The target is a putative bacterial thioredoxin or thiol-disulfide isomerase: MQAIKSNESFKSVINSDTPVIVKFEAGWCPDCRAMDMWIDPIVEQYNGYQWYTVNRDELEDVVVENEVMGIPSLLVFKNGDKIAHLHSANAKSPEQVESFLAETFK

The starting design is a 70-residue minibinder: GLLTEEEAEAIIHEVQAIAYYAFAKLRRALRALNGGEPDPEAERRFEAVKRAVMRELERELRRILRPLLQ

Predicted complex (target, then binder):
Amino acid sequence: MQAIKSNESFKSVINSDTPVIVKFEAGWCPDCRAMDMWIDPIVEQYNGYQWYTVNRDELEDVVVENEVMGIPSLLVFKNGDKIAHLHSANAKSPEQVESFLAETFK
Amino acid sequence: GLLTEEEAEAIIHEVQAIAYYAFAKLRRALRALNGGEPDPEAERRFEAVKRAVMRELERELRRILRPLLQ
Repeated sequence: MQAIKSNESFKSVINSDTPVIVKFEAGWCPDCRAMDMWIDPIVEQYNGYQWYTVNRDELEDVVVENEVMGIPSLLVFKNGDKIAHLHSANAKSPEQVESFLAETFK
Repeated sequence: GLLTEEEAEAIIHEVQAIAYYAFAKLRRALRALNGGEPDPEAERRFEAVKRAVMRELERELRRILRPLLQ
């Protein structure tokens, strides 16, 4: 899962014609570490899509512009638009993330 | 007790995330007032204040929640 390191890269990545999945996280976040323990099989299941990470403390403008209040959060973008947003309160289990992705992609 | 340890940790993390978001909005506004450019001294002061506030916030939240633990 590739980390996005600049505002310019973020804008480029989300302009994809194919949906891109972006996980927002931070190093201080125990819930982010917990997600990392179970997310890999889900990433593999959806490996037809590009997956990226954003460190919330490094890209604060991206965080504010996309209204990412909690972490970890999963956002899905297509053609520059946020088409889905899984808030951290609903990202506590593999089942919640799987349901979100299934709904987002039908 | 009214809370499990897991429930207490979830509350603390939720409040912390909201506070971090508020600091991100503030930093963006402060940079806009400086023509979009970071001023290194102002950035150091902002980081020091944020760090102190976040540490105190966590400490006080844990103090408030401790009596409620099972």

The site on the target has an acidic stretch (D57, E60, D61, E65) around V63 and V64, with R56 alongside. It continues over the loop from E67 to I71 and on to D31, H87, S88, A89 and K92. All structures and effects on binding described here are computed predictions, not measurements.

Each step makes substitutions in the template, the best binder so far. Residues belong to the binder unless assigned to the target.

## Step 1: Y21->L and K50->R

Y21->L trades a ring for a branched side chain in the first helix, and K50->R keeps a positive charge in the second. The starting design cannot be placed reliably on the target, so its residues have no assignable contacts. Compared with this template, the pair is predicted to reduce affinity, and the placement stays uncertain.

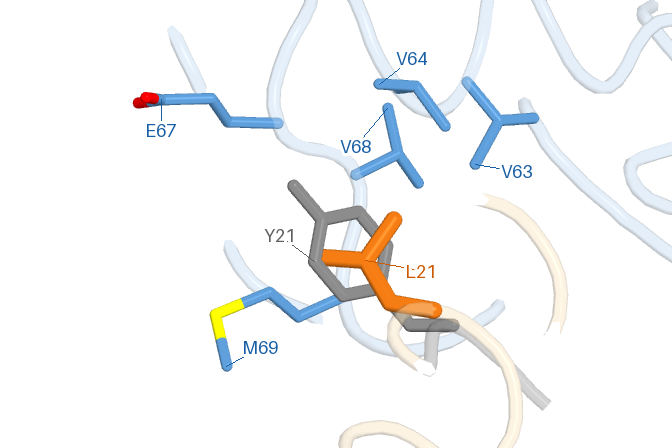
Y21->L, with the old side chain in gray, the new one in orange, and target V63, V64 and E67 to M69 in blue. Throughout, dashed lines are the polar contacts of just the one model drawn; the text goes by what most predictions agree on, which may be fewer bonds.

## Step 2: H13->V and Y21->W

H13->V removes a polar ring from the first helix, while Y21->W enlarges the aromatic two turns along. The modelled complex binds less tightly than the template, with no dependable geometry to say why.

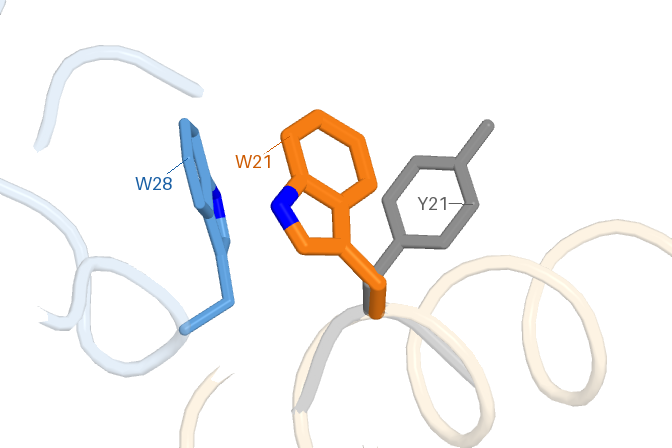
Y21->W near target W28, with the old binder laid onto the new pose.

## Step 3: Y20->F and Y21->N

Y20->F removes a hydroxyl, and Y21->N makes its neighbour small and polar. If both are introduced, the predicted verdict is impairment. The binder still has no settled position.

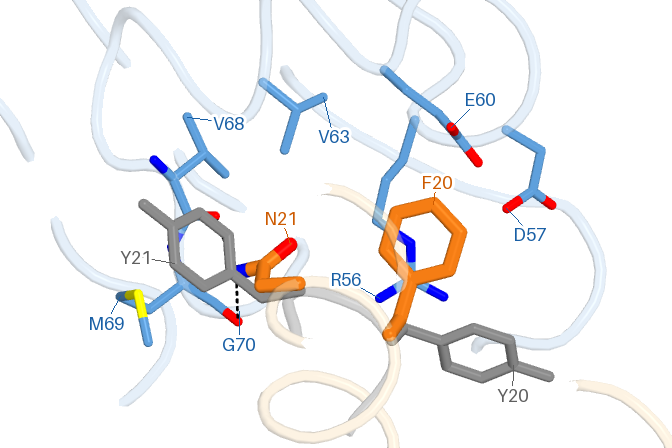
Y20->F and Y21->N with target R56, D57, E60, V63 and V68 to G70.

## Step 4: A24->M

A24->M extends a methyl group on the first helix into a long, flexible hydrophobic chain. This is predicted to reduce affinity. Crowding is one possibility, but no trustworthy contacts support it.

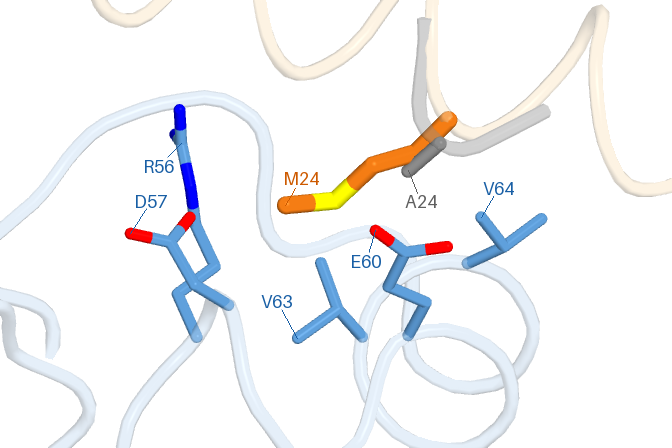
A24->M among target R56, D57, E60, V63 and V64.

## Step 5: R27->F and R28->V

R27->F and R28->V turn two basic residues late in the first helix hydrophobic. The computed complex is weaker than the template's and remains ill defined. Losing positive charge may be costly against an acidic site.

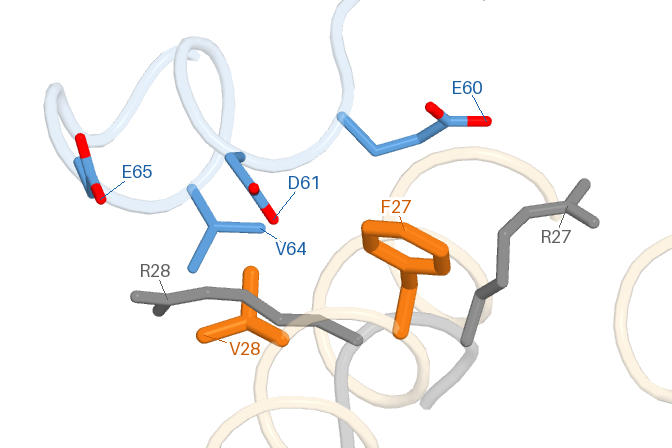
R27->F and R28->V with target E60, D61, V64 and E65.

## Step 6: H13->K and R28->N

H13->K adds a positive charge, while R28->N removes one further along the helix. With both in place, the expected result is impaired binding. The docking is too uncertain to offer a reason.

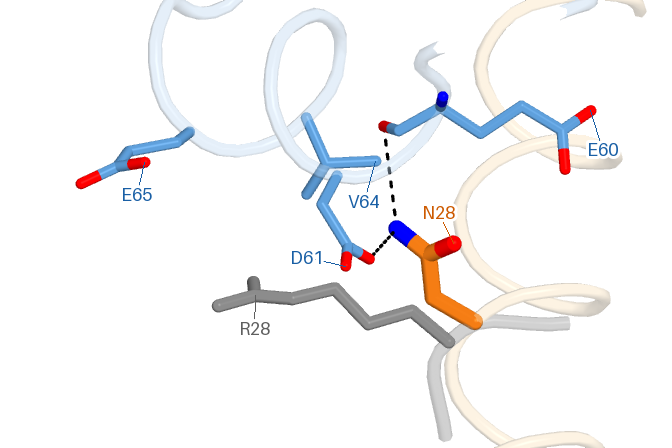
R28->N with target E60, D61, V64 and E65.

## Step 7: Y20->E and A24->V

Y20->E exchanges an aromatic for an acid, and A24->V adds a branched side chain one turn away. Predicted affinity falls below the template's. Charge repulsion or valine's modest helix propensity could contribute, though there is no firm pose to check.

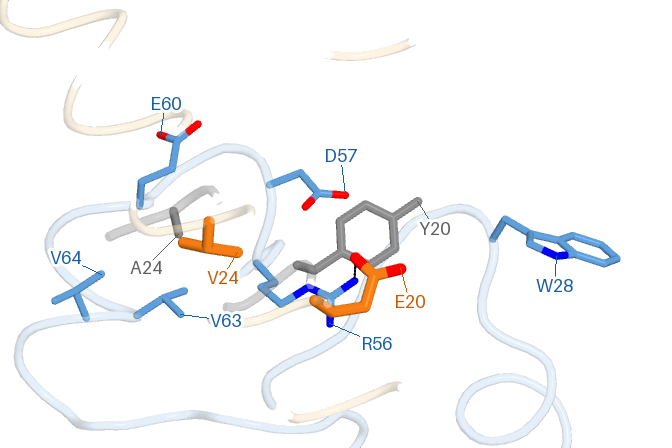
Y20->E and A24->V with target W28, R56, D57, E60, V63 and V64.

## Step 8: A17->L and R27->Q

A17->L adds hydrophobic bulk midway along the first helix, and R27->Q swaps a charge for a neutral amide. The modelled variant binds less tightly, and its uncertain placement leaves the cause open.

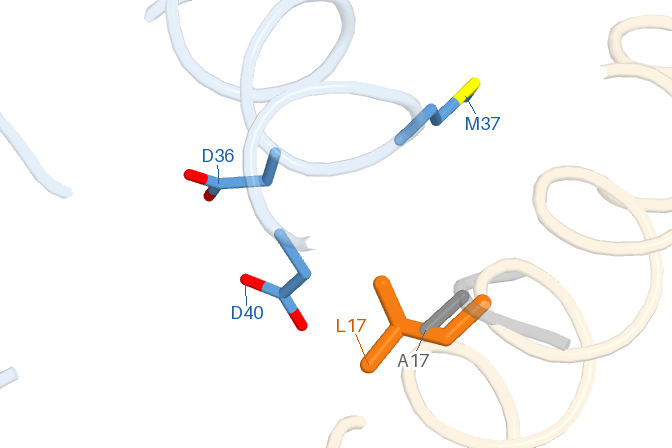
A17->L near target D36, M37 and D40, with the old binder laid onto the new pose.

## Step 9: Y21->M and R28->L

Y21->M and R28->L replace two hydrogen-bonding side chains with nonpolar ones. If both are made, the prediction is impairment. The added hydrophobic surface does not settle the binder on the target.

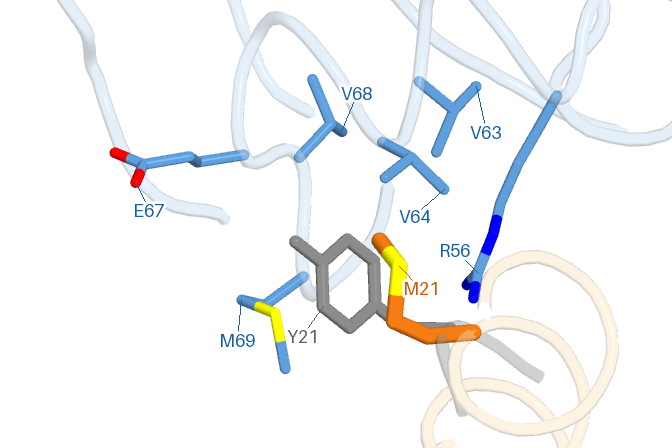
Y21->M with target R56, V63, V64 and E67 to M69.

## Step 10: Y20->Q and R28->F

Y20->Q removes a ring, and R28->F installs one two turns later at the cost of a charge. The pair is predicted to lower affinity, again without interpretable contacts.

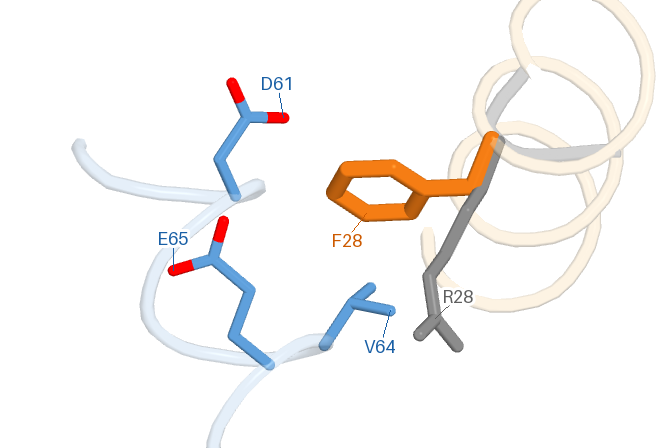
R28->F near target D61, V64 and E65, with the old binder laid onto the new pose.

## Step 11: A17->V and Y21->F

A17->V adds two methyl groups, and Y21->F keeps the ring but drops its hydroxyl. The computed complex binds less tightly than the template. Its geometry is unreliable, and neither substitution can be singled out.

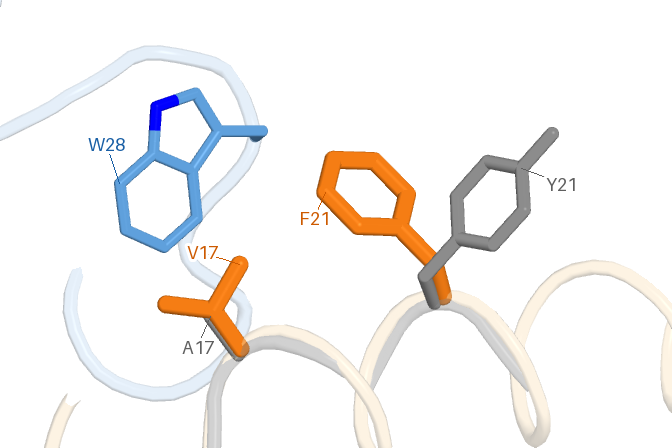
A17->V and Y21->F with target W28, the old binder laid onto the new pose.

## Step 12: H13->E and Y21->R

H13->E and Y21->R put opposite charges two turns apart. With these introduced, the expected verdict is impairment, with no credible pose to explain it. The starting design remains the template.

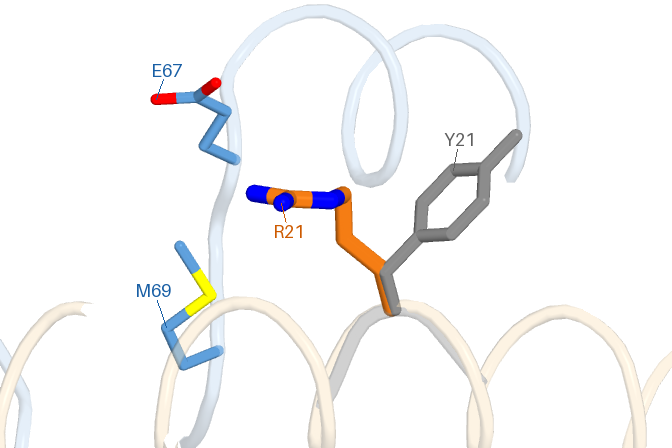
Y21->R near target E67 and M69, with the old binder laid onto the new pose.

## Step 13: Y20->W and K25->V

Y20->W enlarges an aromatic, and K25->V replaces a long, charged side chain with a compact hydrophobic one. Neither old residue has assignable contacts. Together they are predicted to enhance affinity, and the variant becomes the template.

The binder now has a defined pose, with its first helix on the site. W20 lies against target R56, D57, E60 and V63 and hydrogen bonds to that aspartate, while V25 meets target V64. The indole plausibly suits this spot by offering both a broad face and a hydrogen-bond donor, and the two valines make a natural nonpolar match. Either substitution, or both, may account for the gain.

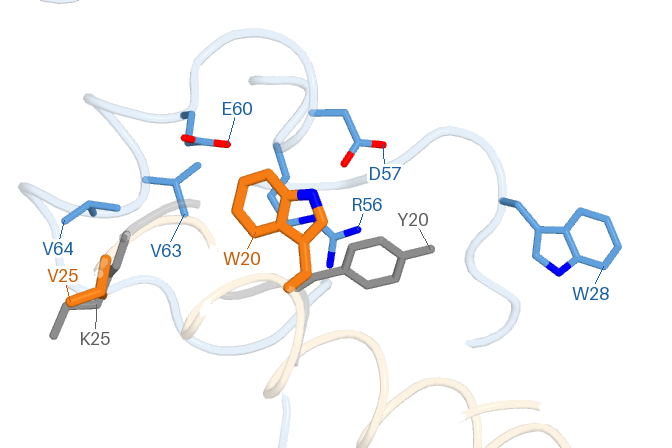
Y20->W and K25->V with target W28, R56, D57, E60, V63 and V64.

## Step 14: R27->F and R28->N

In the template, R27 rests against target E60 and forms a salt bridge with it. R28 pairs with target D61 and E65 and lies across target V64. With R27->F and R28->N, the modelled complex binds far less tightly.

The defined pose is lost as well. Neither replacement can form a salt bridge, so the likely reading is that one or both arginines hold the helix on the acidic stretch. That fits the earlier losses whenever either was replaced.

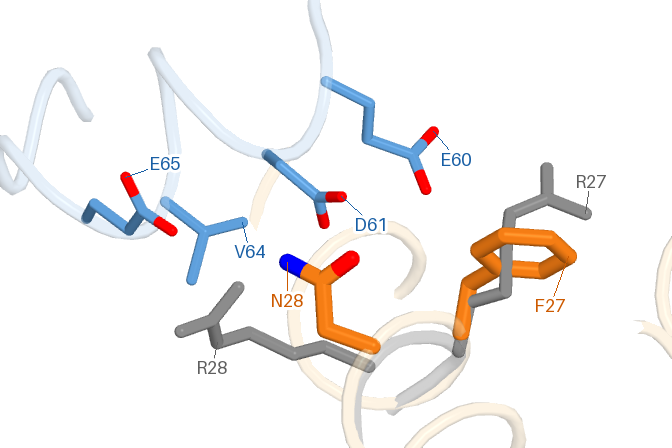
R27->F and R28->N with target E60, D61, V64 and E65, the variant laid onto the template's pose.

## Step 15: H13->T and A17->Y

H13 contacts target P30, while A17 only grazes target R56, M69 and G70. If H13->T and A17->Y are introduced, the predicted verdict is improvement, and both are carried forward.

Y17 reaches target G70 and I71, hydrogen bonding to the latter's backbone and to target D31, which T13 just brushes. Elsewhere, E14 gains contact with target S88 and K92, and I18 forms a main-chain hydrogen bond with target M69, although W20 loses touch with target V63. Engaging the loop from position 17 is a plausible reason for the gain, but the effect of T13 cannot be separated out.

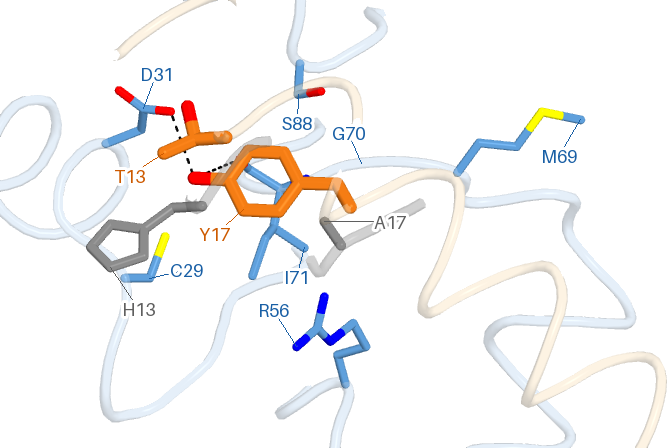
H13->T and A17->Y with target C29, D31, R56, M69 to I71 and S88.

## Step 16: Y17->M and I18->G

Y17->M replaces the side chain bonded to target D31 and I71, and I18->G strips the residue whose backbone pairs with target M69. Compared with the template, this is predicted to reduce affinity.

M17 still covers target G70 and I71 but makes neither hydrogen bond, and G18 has no persistent contact. E14 loses its hydrogen bond to target S88. It also moves away from the like charge of target D31, and W20 regains target V63, but these apparently do not compensate. Lost polar bonds, a helix loosened by glycine, or both could be responsible.

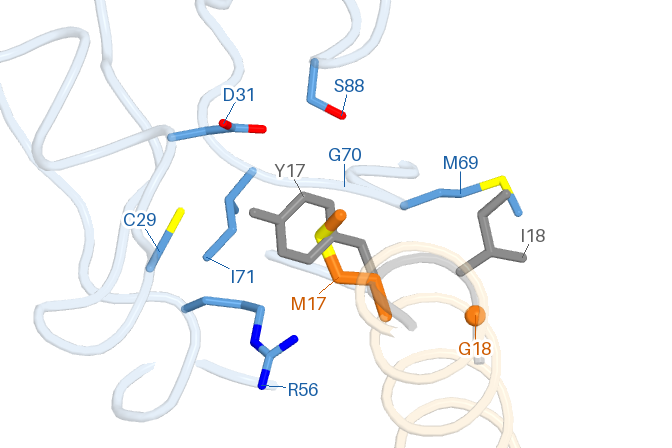
Y17->M and I18->G with target C29, D31, R56, M69 to I71 and S88.

## Step 17: Y17->N

Y17->N puts a short amide in place of the tyrosine that spans target D31, G70 and I71. The computed complex binds more tightly, and this variant becomes the template.

N17 keeps the contact with target G70 and the hydrogen bond to the target's I71 backbone, and it bonds to target S88 instead of D31. A10 now meets target K92 and W20 returns to target V63, while I18 gives up its main-chain bond. An amide can both donate and accept hydrogen bonds, and its small size may let the helix seat better. Since this substitution comes alone, it suggests that well-placed polar groups matter more here than bulk.

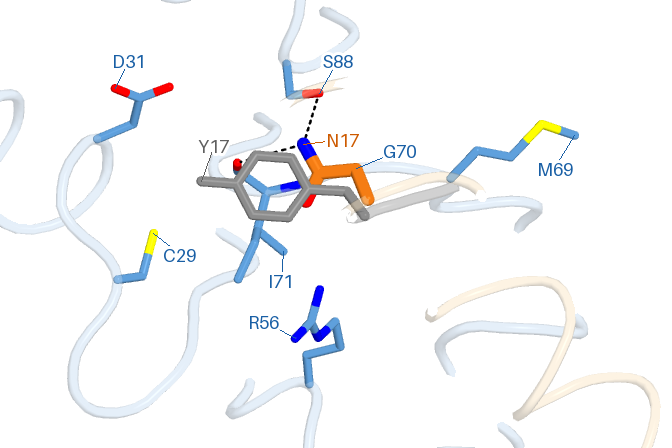
Y17->N with target C29, D31, R56, M69 to I71 and S88.

## Step 18: R27->N

R27->N shortens and neutralises the residue that forms a salt bridge with target E60. If it is introduced, the expected verdict is impairment, so R27 stays.

N27 still hydrogen bonds to target E60, and R31 picks up a salt bridge to target D61, but R28 no longer packs against target E65. A neutral hydrogen bond seems a poor replacement for arginine's reach and charge, even with a new ion pair nearby.

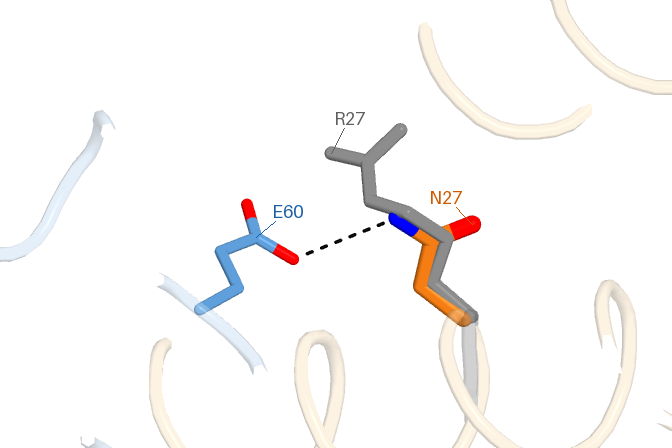
R27->N beside target E60.

## Step 19: N17->L

N17 touches target G70 and hydrogen bonds to the target's S88 and I71 backbone. N17->L keeps roughly its shape without the polar atoms. It is predicted to reduce affinity sharply, and the template is retained.

L17 leans on target W28 and I71, with both hydrogen bonds gone. E14 also loses target S88 and A10 loses target K92, although A24 gains contact with target E60. Hydrogen bonding from position 17 probably holds this end of the helix in register: tyrosine and asparagine both bond to the target's I71 backbone, whereas methionine and leucine only pack there.

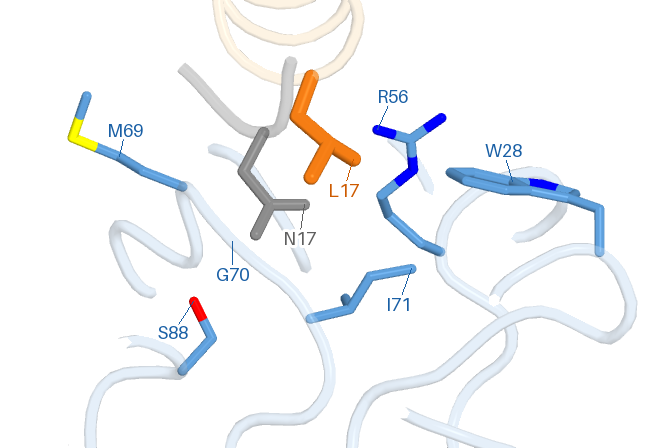
N17->L with target W28, R56, M69 to I71 and S88.

## The final design

The best design is the one from step 17: GLLTEEEAEAIITEVQNIAWYAFAVLRRALRALNGGEPDPEAERRFEAVKRAVMRELERELRRILRPLLQ

It carries H13->T, A17->N, Y20->W and K25->V. Its interface is confidently modelled, and it is predicted to bind far better than the starting design.

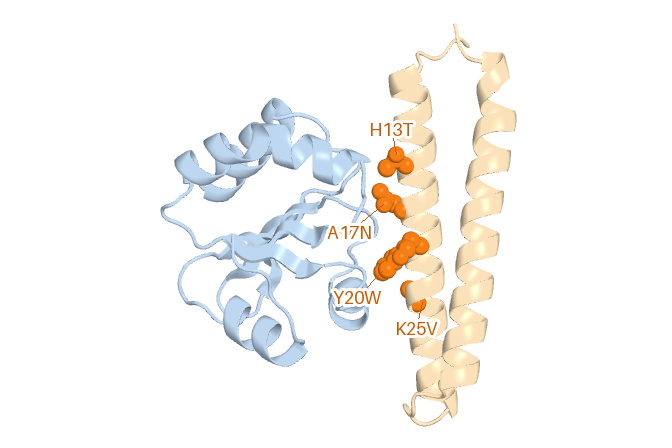
The final complex, with the target in pale blue, the binder in pale orange, and side chains that differ from the start as orange spheres.

## What this target wants

The predictions favor a helix with hydrogen bonds at one end, aromatic packing in the middle and positive charge at the other. Position 17 does best with a small amide that reaches the target's I71 backbone and S88. Nearby, E14 hydrogen bonds to target S88 and forms a salt bridge with target K92, despite lying close to target D31, and A10 touches the same lysine. Neither E14 nor A10 is varied, so their roles rest on the modelled contacts.

In the middle, the favored combination is tryptophan at 20, bonded to target D57, with a small hydrophobic residue at 25 against target V64. Y21 lies over target V63, V64 and E67 to M69 and hydrogen bonds to the target's V64 backbone. Every variant replacing it fares worse, though always with a second substitution and without a reliable pose. At 27 and 28, the predictions favor arginines facing target E60, D61 and E65.

Above all, they argue against a purely hydrophobic side chain at 17 and against neutralising the arginines that face the acidic stretch.